Designing a minibinder against an abortive infection protein-like target

The target is an abortive infection protein-like C-terminal domain-containing protein from Gammaproteobacteria.

Target sequence: MGEADLGAFVSICCEEMMRRKADVVEELERVLSRIGWKFSGTTLIPVDIFDVADLASIPEQARADIQKASSRLRDGDLSGALSAACGALDSVTADIYSICNLGDPNKASFQERVKRSVDALNVKSRLVQELVDIGWSEADYKPLANNLEGSLNQAAFVMQKLRSDMGDVHGTKPVINALVYDSIKWSALLLRALALH

Starting binder: QSLREIIRDYQSVISRLVRLIDSADDLSDEELERKADRAFREFSALLDHQERRGSGNSFGQAFLVVFKMLLKVLKDLFRDIRRRRRR

The two are predicted to dock like this:
Amino acid sequence: MGEADLGAFVSICCEEMMRRKADVVEELERVLSRIGWKFSGTTLIPVDIFDVADLASIPEQARADIQKASSRLRDGDLSGALSAACGALDSVTADIYSICNLGDPNKASFQERVKRSVDALNVKSRLVQELVDIGWSEADYKPLANNLEGSLNQAAFVMQKLRSDMGDVHGTKPVINALVYDSIKWSALLLRALALH
Amino acid sequence: QSLREIIRDYQSVISRLVRLIDSADDLSDEELERKADRAFREFSALLDHQERRGSGNSFGQAFLVVFKMLLKVLKDLFRDIRRRRRR
């Protein structure tokens, strides 16, 4: 049943190749690195999931945490990568709570902090204005803006659940590589949405 | 095609090639070449099909790279077997 996971099957194939032709590993790693992948042990992981433009689009105080998340993912520390990505949002939402006078962020859940920060920065209404400025009708921009706002809130819920259930020391569930990767990407999306203009 | 079906297809052809390598001495030259040729054609067809359809993401591209390298390694191993048997 472990062979049902494509990643696990790839690892078995790589072990067999190394056993039979050890020098192939260097060539394989060279080719994979060109497309942003490397091995952590026998596990395939993304190497650089954010480029300069991605990092420039997020708040400066969060960039170190996002780079830490990327580095931990690259090194195979999946739980630590997830925690760093969530920590970036903890930092940014704390700043927004202070700037916008929203109260004590330590009394709110991760999802609540994100939702209130999105509301306080008028993220939806700013998107609506941009769409109006380029000629979208209300029939088109209203459902888009509402669903974008909803998707940000749901992404925060998923990240909160994953951190709680797959966290470093006290997580109760196995770590799922693809969800950690997706959560790191979602963190950048949320951070960009929460960037002050 | 489900992820499980994809794994099963690659596992089937890879397993056959590995078994042929490990039991080559039990087969005649003609039987070994015929079975190996068929299996390599099947492996190449799987790779060609996957490449034409595209992965849709970089994770799928990475798997394609690994399987292409595996095909190359297996072909090299069979070439070594052929060289040894000509003696």

Every structure and effect described here comes from computer prediction, not from measurement.

1. Met69, on the binder's third helix, lies against the target's Met17, Val24, Glu27 and Leu28. Does M69N sacrifice predicted binding strength? No, strength is about preserved. The smaller, polar asparagine keeps only Leu28, and the salt bridge from binder Lys72 to target Glu27 disappears. Binder Leu70 also leaves target Cys13, while binder Val18 reaches target Glu16. Methionine may have been contributing less than its contacts suggest. The starting design remains the current lead.

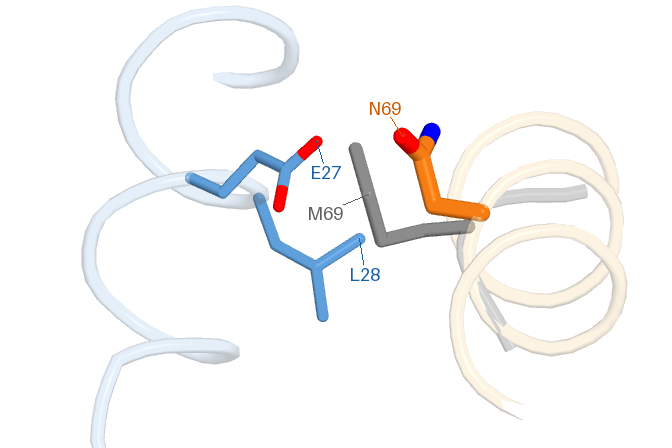
M69N beside target Glu27 and Leu28, with the old binder laid onto the new pose, the old side chain in gray, the new one in orange and target residues in blue. The close-ups each come from a single predicted structure, whose polar contacts are dashed; the description keeps to bonds found in a majority of the models.

2. One turn along, binder Val73 sits among the target's Met17, Lys21 and Val24. How is V73E expected to compare with the current lead? It probably underperforms, and is dropped. Glutamate keeps the same neighbors and adds a salt bridge to Lys21, but binder Lys72 loses its bridge to target Glu27, and binder Met69 loses touch with target Met17. A likely explanation is that one ion pair cannot repay the cost of putting a charge beside the hydrophobic Met17 and Val24.

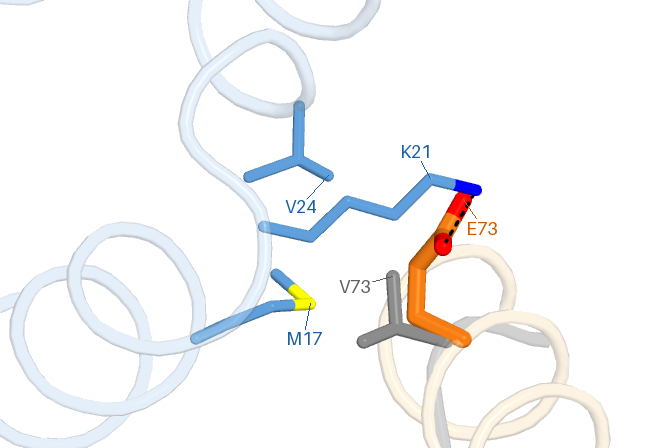
V73E among target Met17, Lys21 and Val24, with the old binder laid onto the new pose.

3. Binder Phe59, near the start of the third helix, rests against the target's Trp37. What does F59L do to predicted affinity? It leaves it essentially unchanged. Leucine still meets Trp37 and also touches target Glu3. This suggests that the tryptophan does not need an aromatic partner here, and that an aliphatic side chain can cover it about as well. With nothing gained, Phe59 stays.

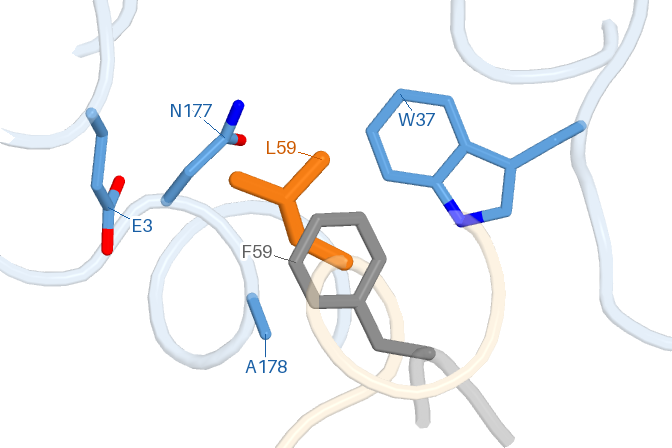
F59L with target Glu3, Trp37, Asn177 and Ala178.

4. Binder Phe67, in the middle of the third helix, contacts the target's Leu6, Phe9 and Val10. Is the design predicted to be a worse binder after F67M? No, it binds better in the model. Methionine keeps Phe9, gives up Leu6 and Val10, and reaches Cys13, while binder Phe63 gains contact with target Phe9. A flexible, unbranched chain may follow this face of the target helix more closely than a rigid ring, and leave its neighbor room to settle. The design with F67M becomes the current lead.

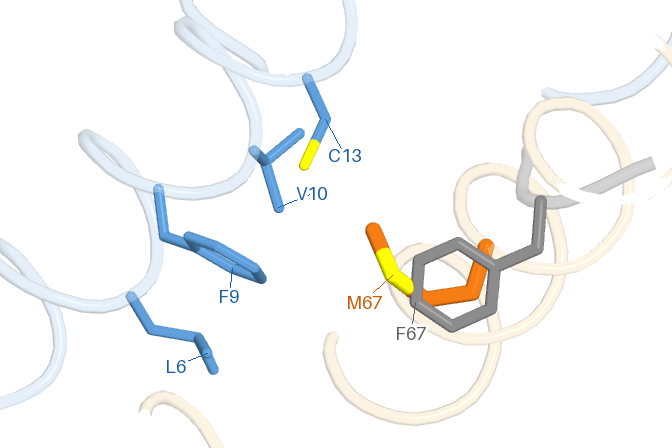
F67M with target Leu6, Phe9, Val10 and Cys13.

5. On the binder's first helix, Ile14 only grazes the target's Phe9 and Cys13. If the binder carried I14L, would its predicted binding get stronger? No, it would weaken instead. Leucine makes firmer contact with Phe9, so the contacts do not explain the loss. The two side chains are the same size but branch differently, and isoleucine may fit better between the binder's own helices. Ile14 is retained.

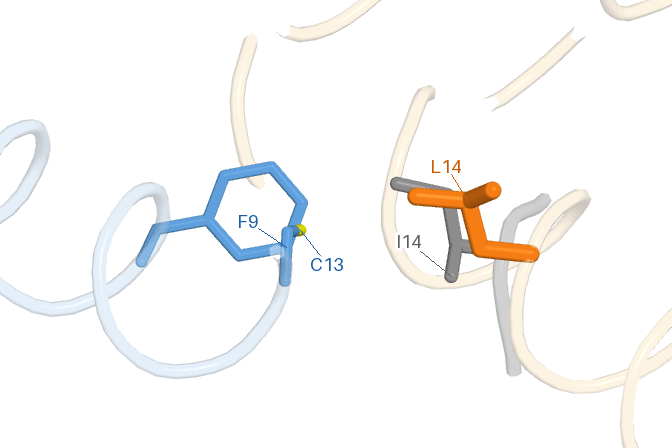
I14L next to target Phe9 and Cys13.

6. Binder Gln11, also on the first helix, leans on the target's Phe9. Does Q11E cost any binding strength in the model? No, strength holds about level. Glutamate has nearly the shape of glutamine and keeps the Phe9 contact. The ring probably meets the carbon stem that both share, leaving the tip free to be neutral or charged. The edit is not carried forward.

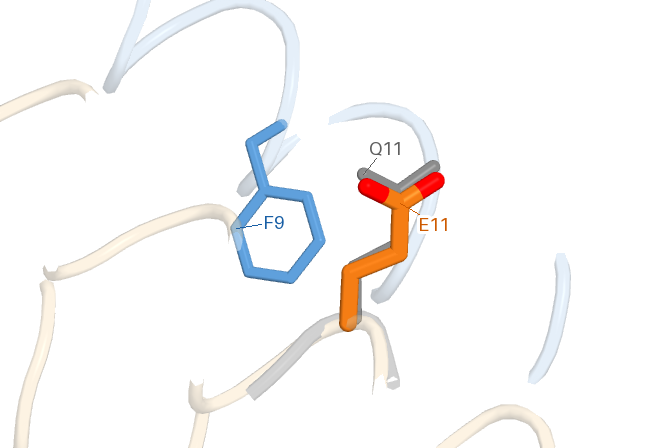
Q11E next to target Phe9.

7. Near the binder's N-terminus, Arg4 touches the target's Met1, and Ile7 touches its Leu6 and Phe9. How should R4V and I7V together fare against the current lead? The prediction is that they roughly match it. Val4 keeps Met1, and Val7 keeps Leu6 and Phe9 while adding Met1. Farther away, binder Ser58 gains contact with target Trp37 and Arg74, including a backbone hydrogen bond to the latter, with no evident benefit. This end of the helix seems to tolerate shorter side chains, though the pair could hide offsetting effects. Neither edit is kept.

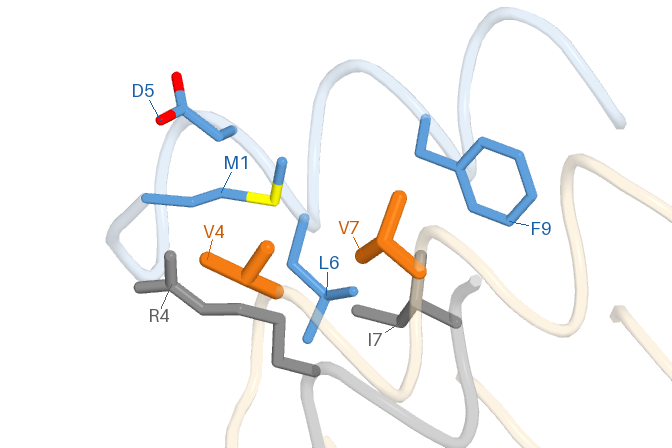
R4V and I7V with target Met1, Asp5, Leu6 and Phe9.

8. In the current lead, binder Phe59 contacts the target's Leu6, Trp37 and Leu44, and binder Ala62 sits against the same tryptophan. What do F59Y and A62T together do to computed affinity? They lower it. Tyr59 keeps Leu6 and Trp37 but trades Leu44 for Glu3, and Thr62 merely brushes the target's Val10, Leu32, Ile35, Trp37 and Leu44. Binder Ser58 loses its backbone hydrogen bond to Trp37, and binder Val65 loses target Leu32. Extra bulk and hydroxyl groups may disturb the close fit of this hydrophobic patch, but neither edit can be blamed individually. Both are discarded.

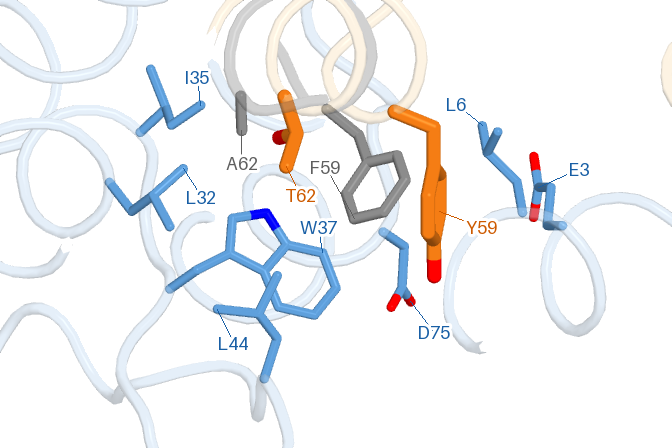
F59Y and A62T with target residues including Leu6, Leu32, Ile35, Trp37 and Leu44.

9. Binder Val66, central on the third helix, points at the target's Val10 and Cys14. Does the model make this a worse binder after V66L? Yes, it binds far worse. Leucine keeps both contacts and extends to target Met17 and Leu28. Touching more residues is not the same as fitting them: the space probably suits valine already, and a longer side chain may wedge the helices apart or sit under strain. Val66 stays.

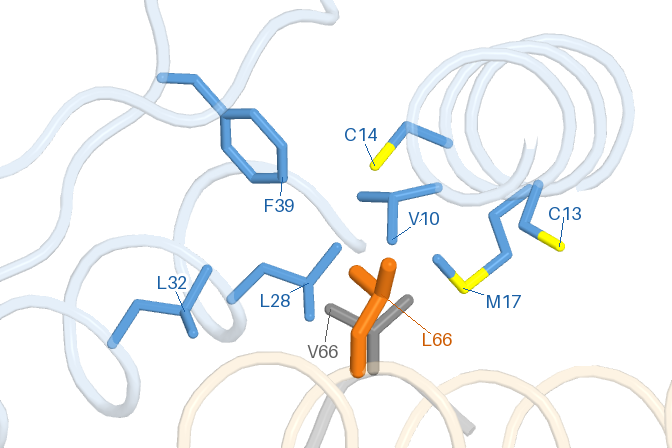
V66L with target residues including Val10, Cys14, Met17 and Leu28.

10. Binder Leu70 lies across the target's Cys13 and Met17. Would L70E be expected to strengthen binding? No, binding would stay about the same. Glutamate loses Cys13 but still touches Met17. The position may be open enough for the charged tip to reach water while the carbon stem covers the methionine. The current lead is unchanged.

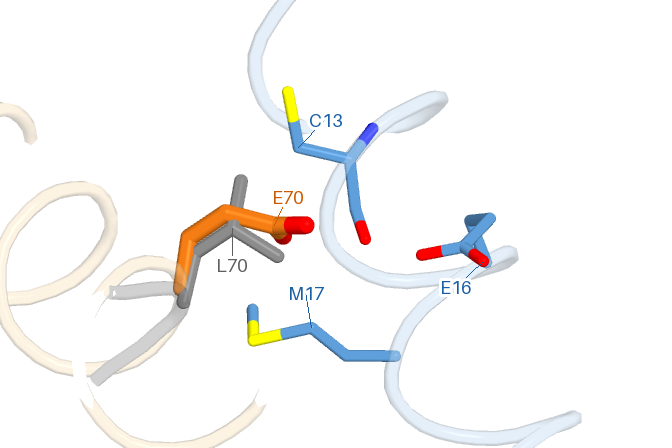
L70E with target Cys13, Glu16 and Met17.

11. Binder Met69 still faces the target's Met17, Val24, Glu27 and Leu28. Does M69Y give up predicted binding strength? No, strength improves. Tyrosine leaves Met17, lies along Val24, Glu27, Leu28 and Val31, and forms a hydrogen bond to Glu27. Binder Val66 also gains target Leu32, and binder Asp80 forms a salt bridge with target Lys21. Since asparagine made little difference here, polarity alone seems insufficient. Tyrosine probably helps by pairing a broad ring for the hydrophobic surface with a hydroxyl that can reach the acid. M69Y joins F67M in the current lead.

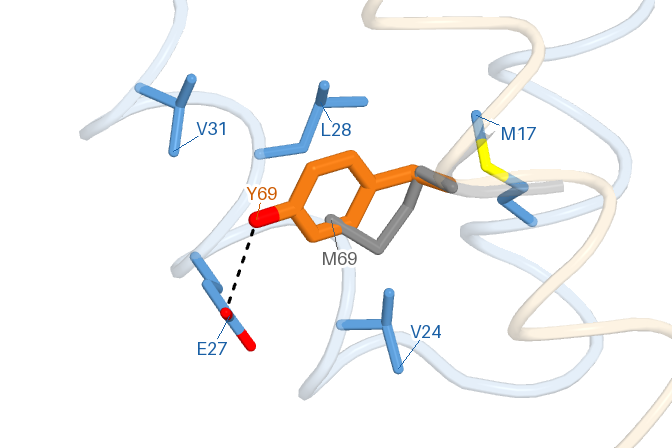
M69Y with target Met17, Val24, Glu27, Leu28 and Val31.

12. Binder Ile7 now contacts the target's Asp5, Leu6 and Phe9. How does I7V on its own compare with the current lead in the model? It probably matches it. Valine loses Asp5 but holds Leu6 and Phe9. In agreement with trial 7, a branched hydrophobic side chain seems sufficient, with isoleucine's extra carbon adding little. Ile7 is left in place.

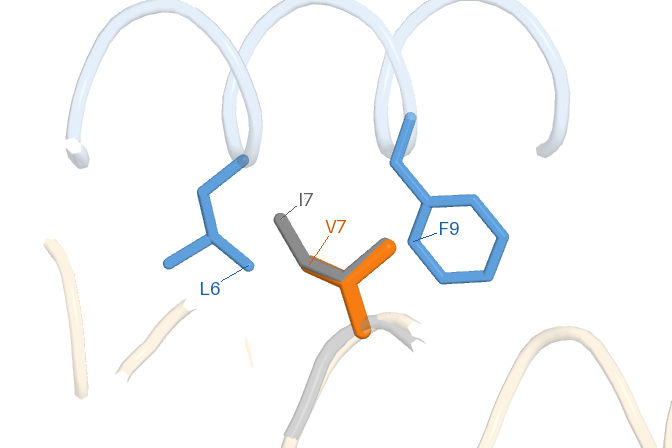
I7V with target Leu6 and Phe9, with the old binder laid onto the new pose.

13. Toward the end of the third helix, binder Leu77 rests on the target's Arg20 and Lys21. What does L77I do to modelled affinity? It lowers it. Isoleucine touches the same residues, so the contacts give no explanation. Branching next to the backbone is somewhat less favorable in a helix, and may also suit the long carbon stems of arginine and lysine less well. The edit is set aside.

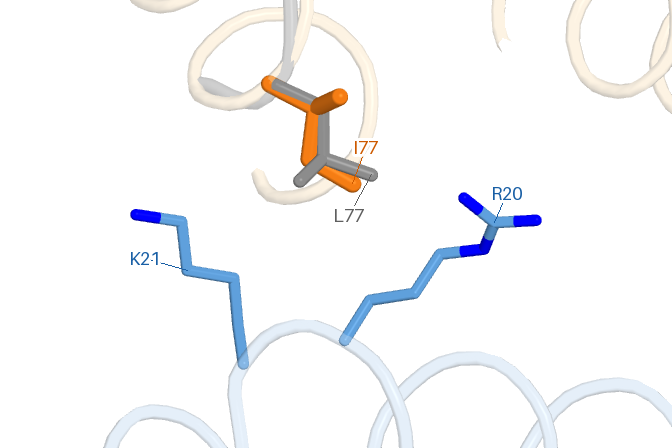
L77I with target Arg20 and Lys21, with the old binder laid onto the new pose.

14. Binder Tyr10, on the first helix, sits against the target's Phe9. Is predicted binding worse after Y10F? Yes, it is worse. Phenylalanine keeps the Phe9 contact, and the contacts do not reveal what is lost. The only chemical difference is the hydroxyl, which may help position the ring or suit a partly exposed spot. Tyr10 is retained.

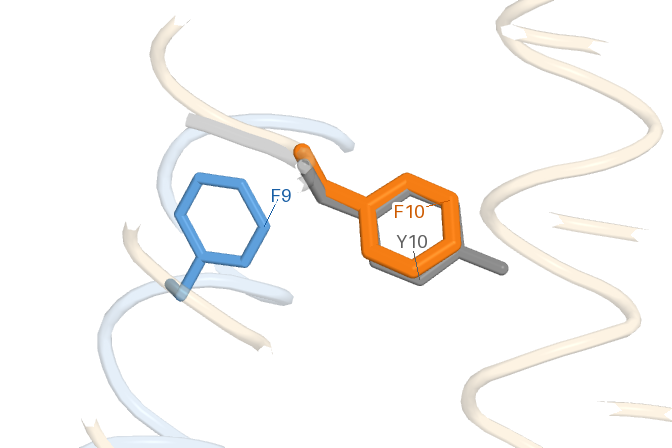
Y10F next to target Phe9.

15. Binder Phe59 contacts the target's Leu6, Trp37 and Leu44, while binder Leu70 contacts its Cys13 and Met17. If the binder carried both F59M and L70M, would its computed binding get stronger? Yes, it would. Met59 keeps the partners that phenylalanine had, and Met70 keeps Cys13 and Met17 while extending to target Glu16. Flexible side chains may adapt better to these surfaces. Neither edit was tried alone, and the earlier single edits at these positions were neutral, so the credit belongs to the pair. Both are carried forward.

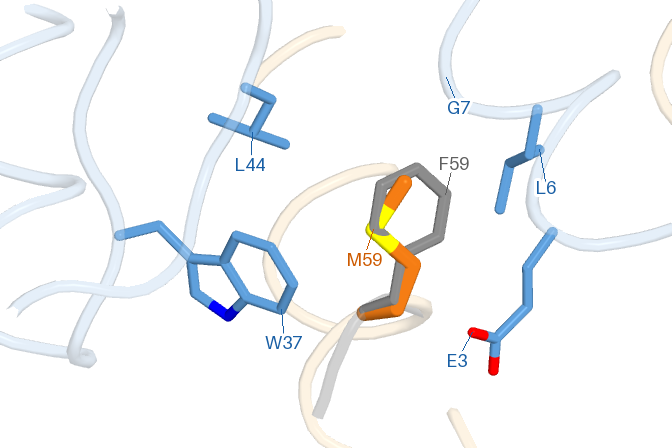
F59M with target Glu3, Leu6, Gly7, Trp37 and Leu44, with the old binder laid onto the new pose.

The best design overall carries F59M, F67M, M69Y and L70M. It is predicted to bind far better than the starting design, and its interface is modelled with confidence.

Final binder: QSLREIIRDYQSVISRLVRLIDSADDLSDEELERKADRAFREFSALLDHQERRGSGNSMGQAFLVVMKYMLKVLKDLFRDIRRRRRR

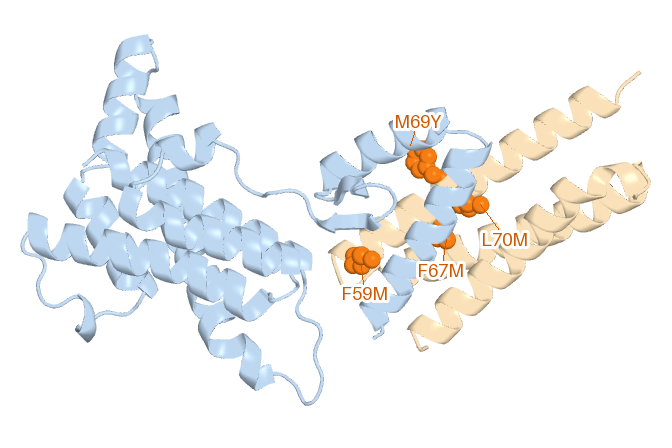
The whole final complex, with the target in pale blue, the binder in pale orange and the side chains that differ from the start as orange spheres.

For this target, the predictions favor a mostly hydrophobic face on the binder's third helix, with shape mattering more than bulk. In the center, binder Phe63 covers target Leu6, Phe9 and Val10, binder Val65 meets target Val31 and Leu32, and position 66 favors compact valine. Position 67 favors methionine against target Phe9 and Cys13, and position 69 favors tyrosine, which reaches both the surface around target Leu28 and the acid of Glu27. Methionines at 59 and 70 are favored as a pair. Around target Trp37, the best model keeps the binder's small Ala62 and hydrogen-bonding Ser58.

Farther along that helix, the predictions favor Val73 and Leu77, flanked by salt bridges from binder Lys72 to target Glu27 and from binder Asp80 to target Lys21. The first helix supports the interface around target Phe9, where binder Tyr10 and Ile14 are best kept and positions 4, 7 and 11 appear more tolerant.

Above all, the predictions argue against enlarging binder position 66 to leucine. They also disfavor glutamate at 73, tyrosine at 59 combined with threonine at 62, removing the hydroxyl at 10, and exchanging leucine and isoleucine at 14 or 77.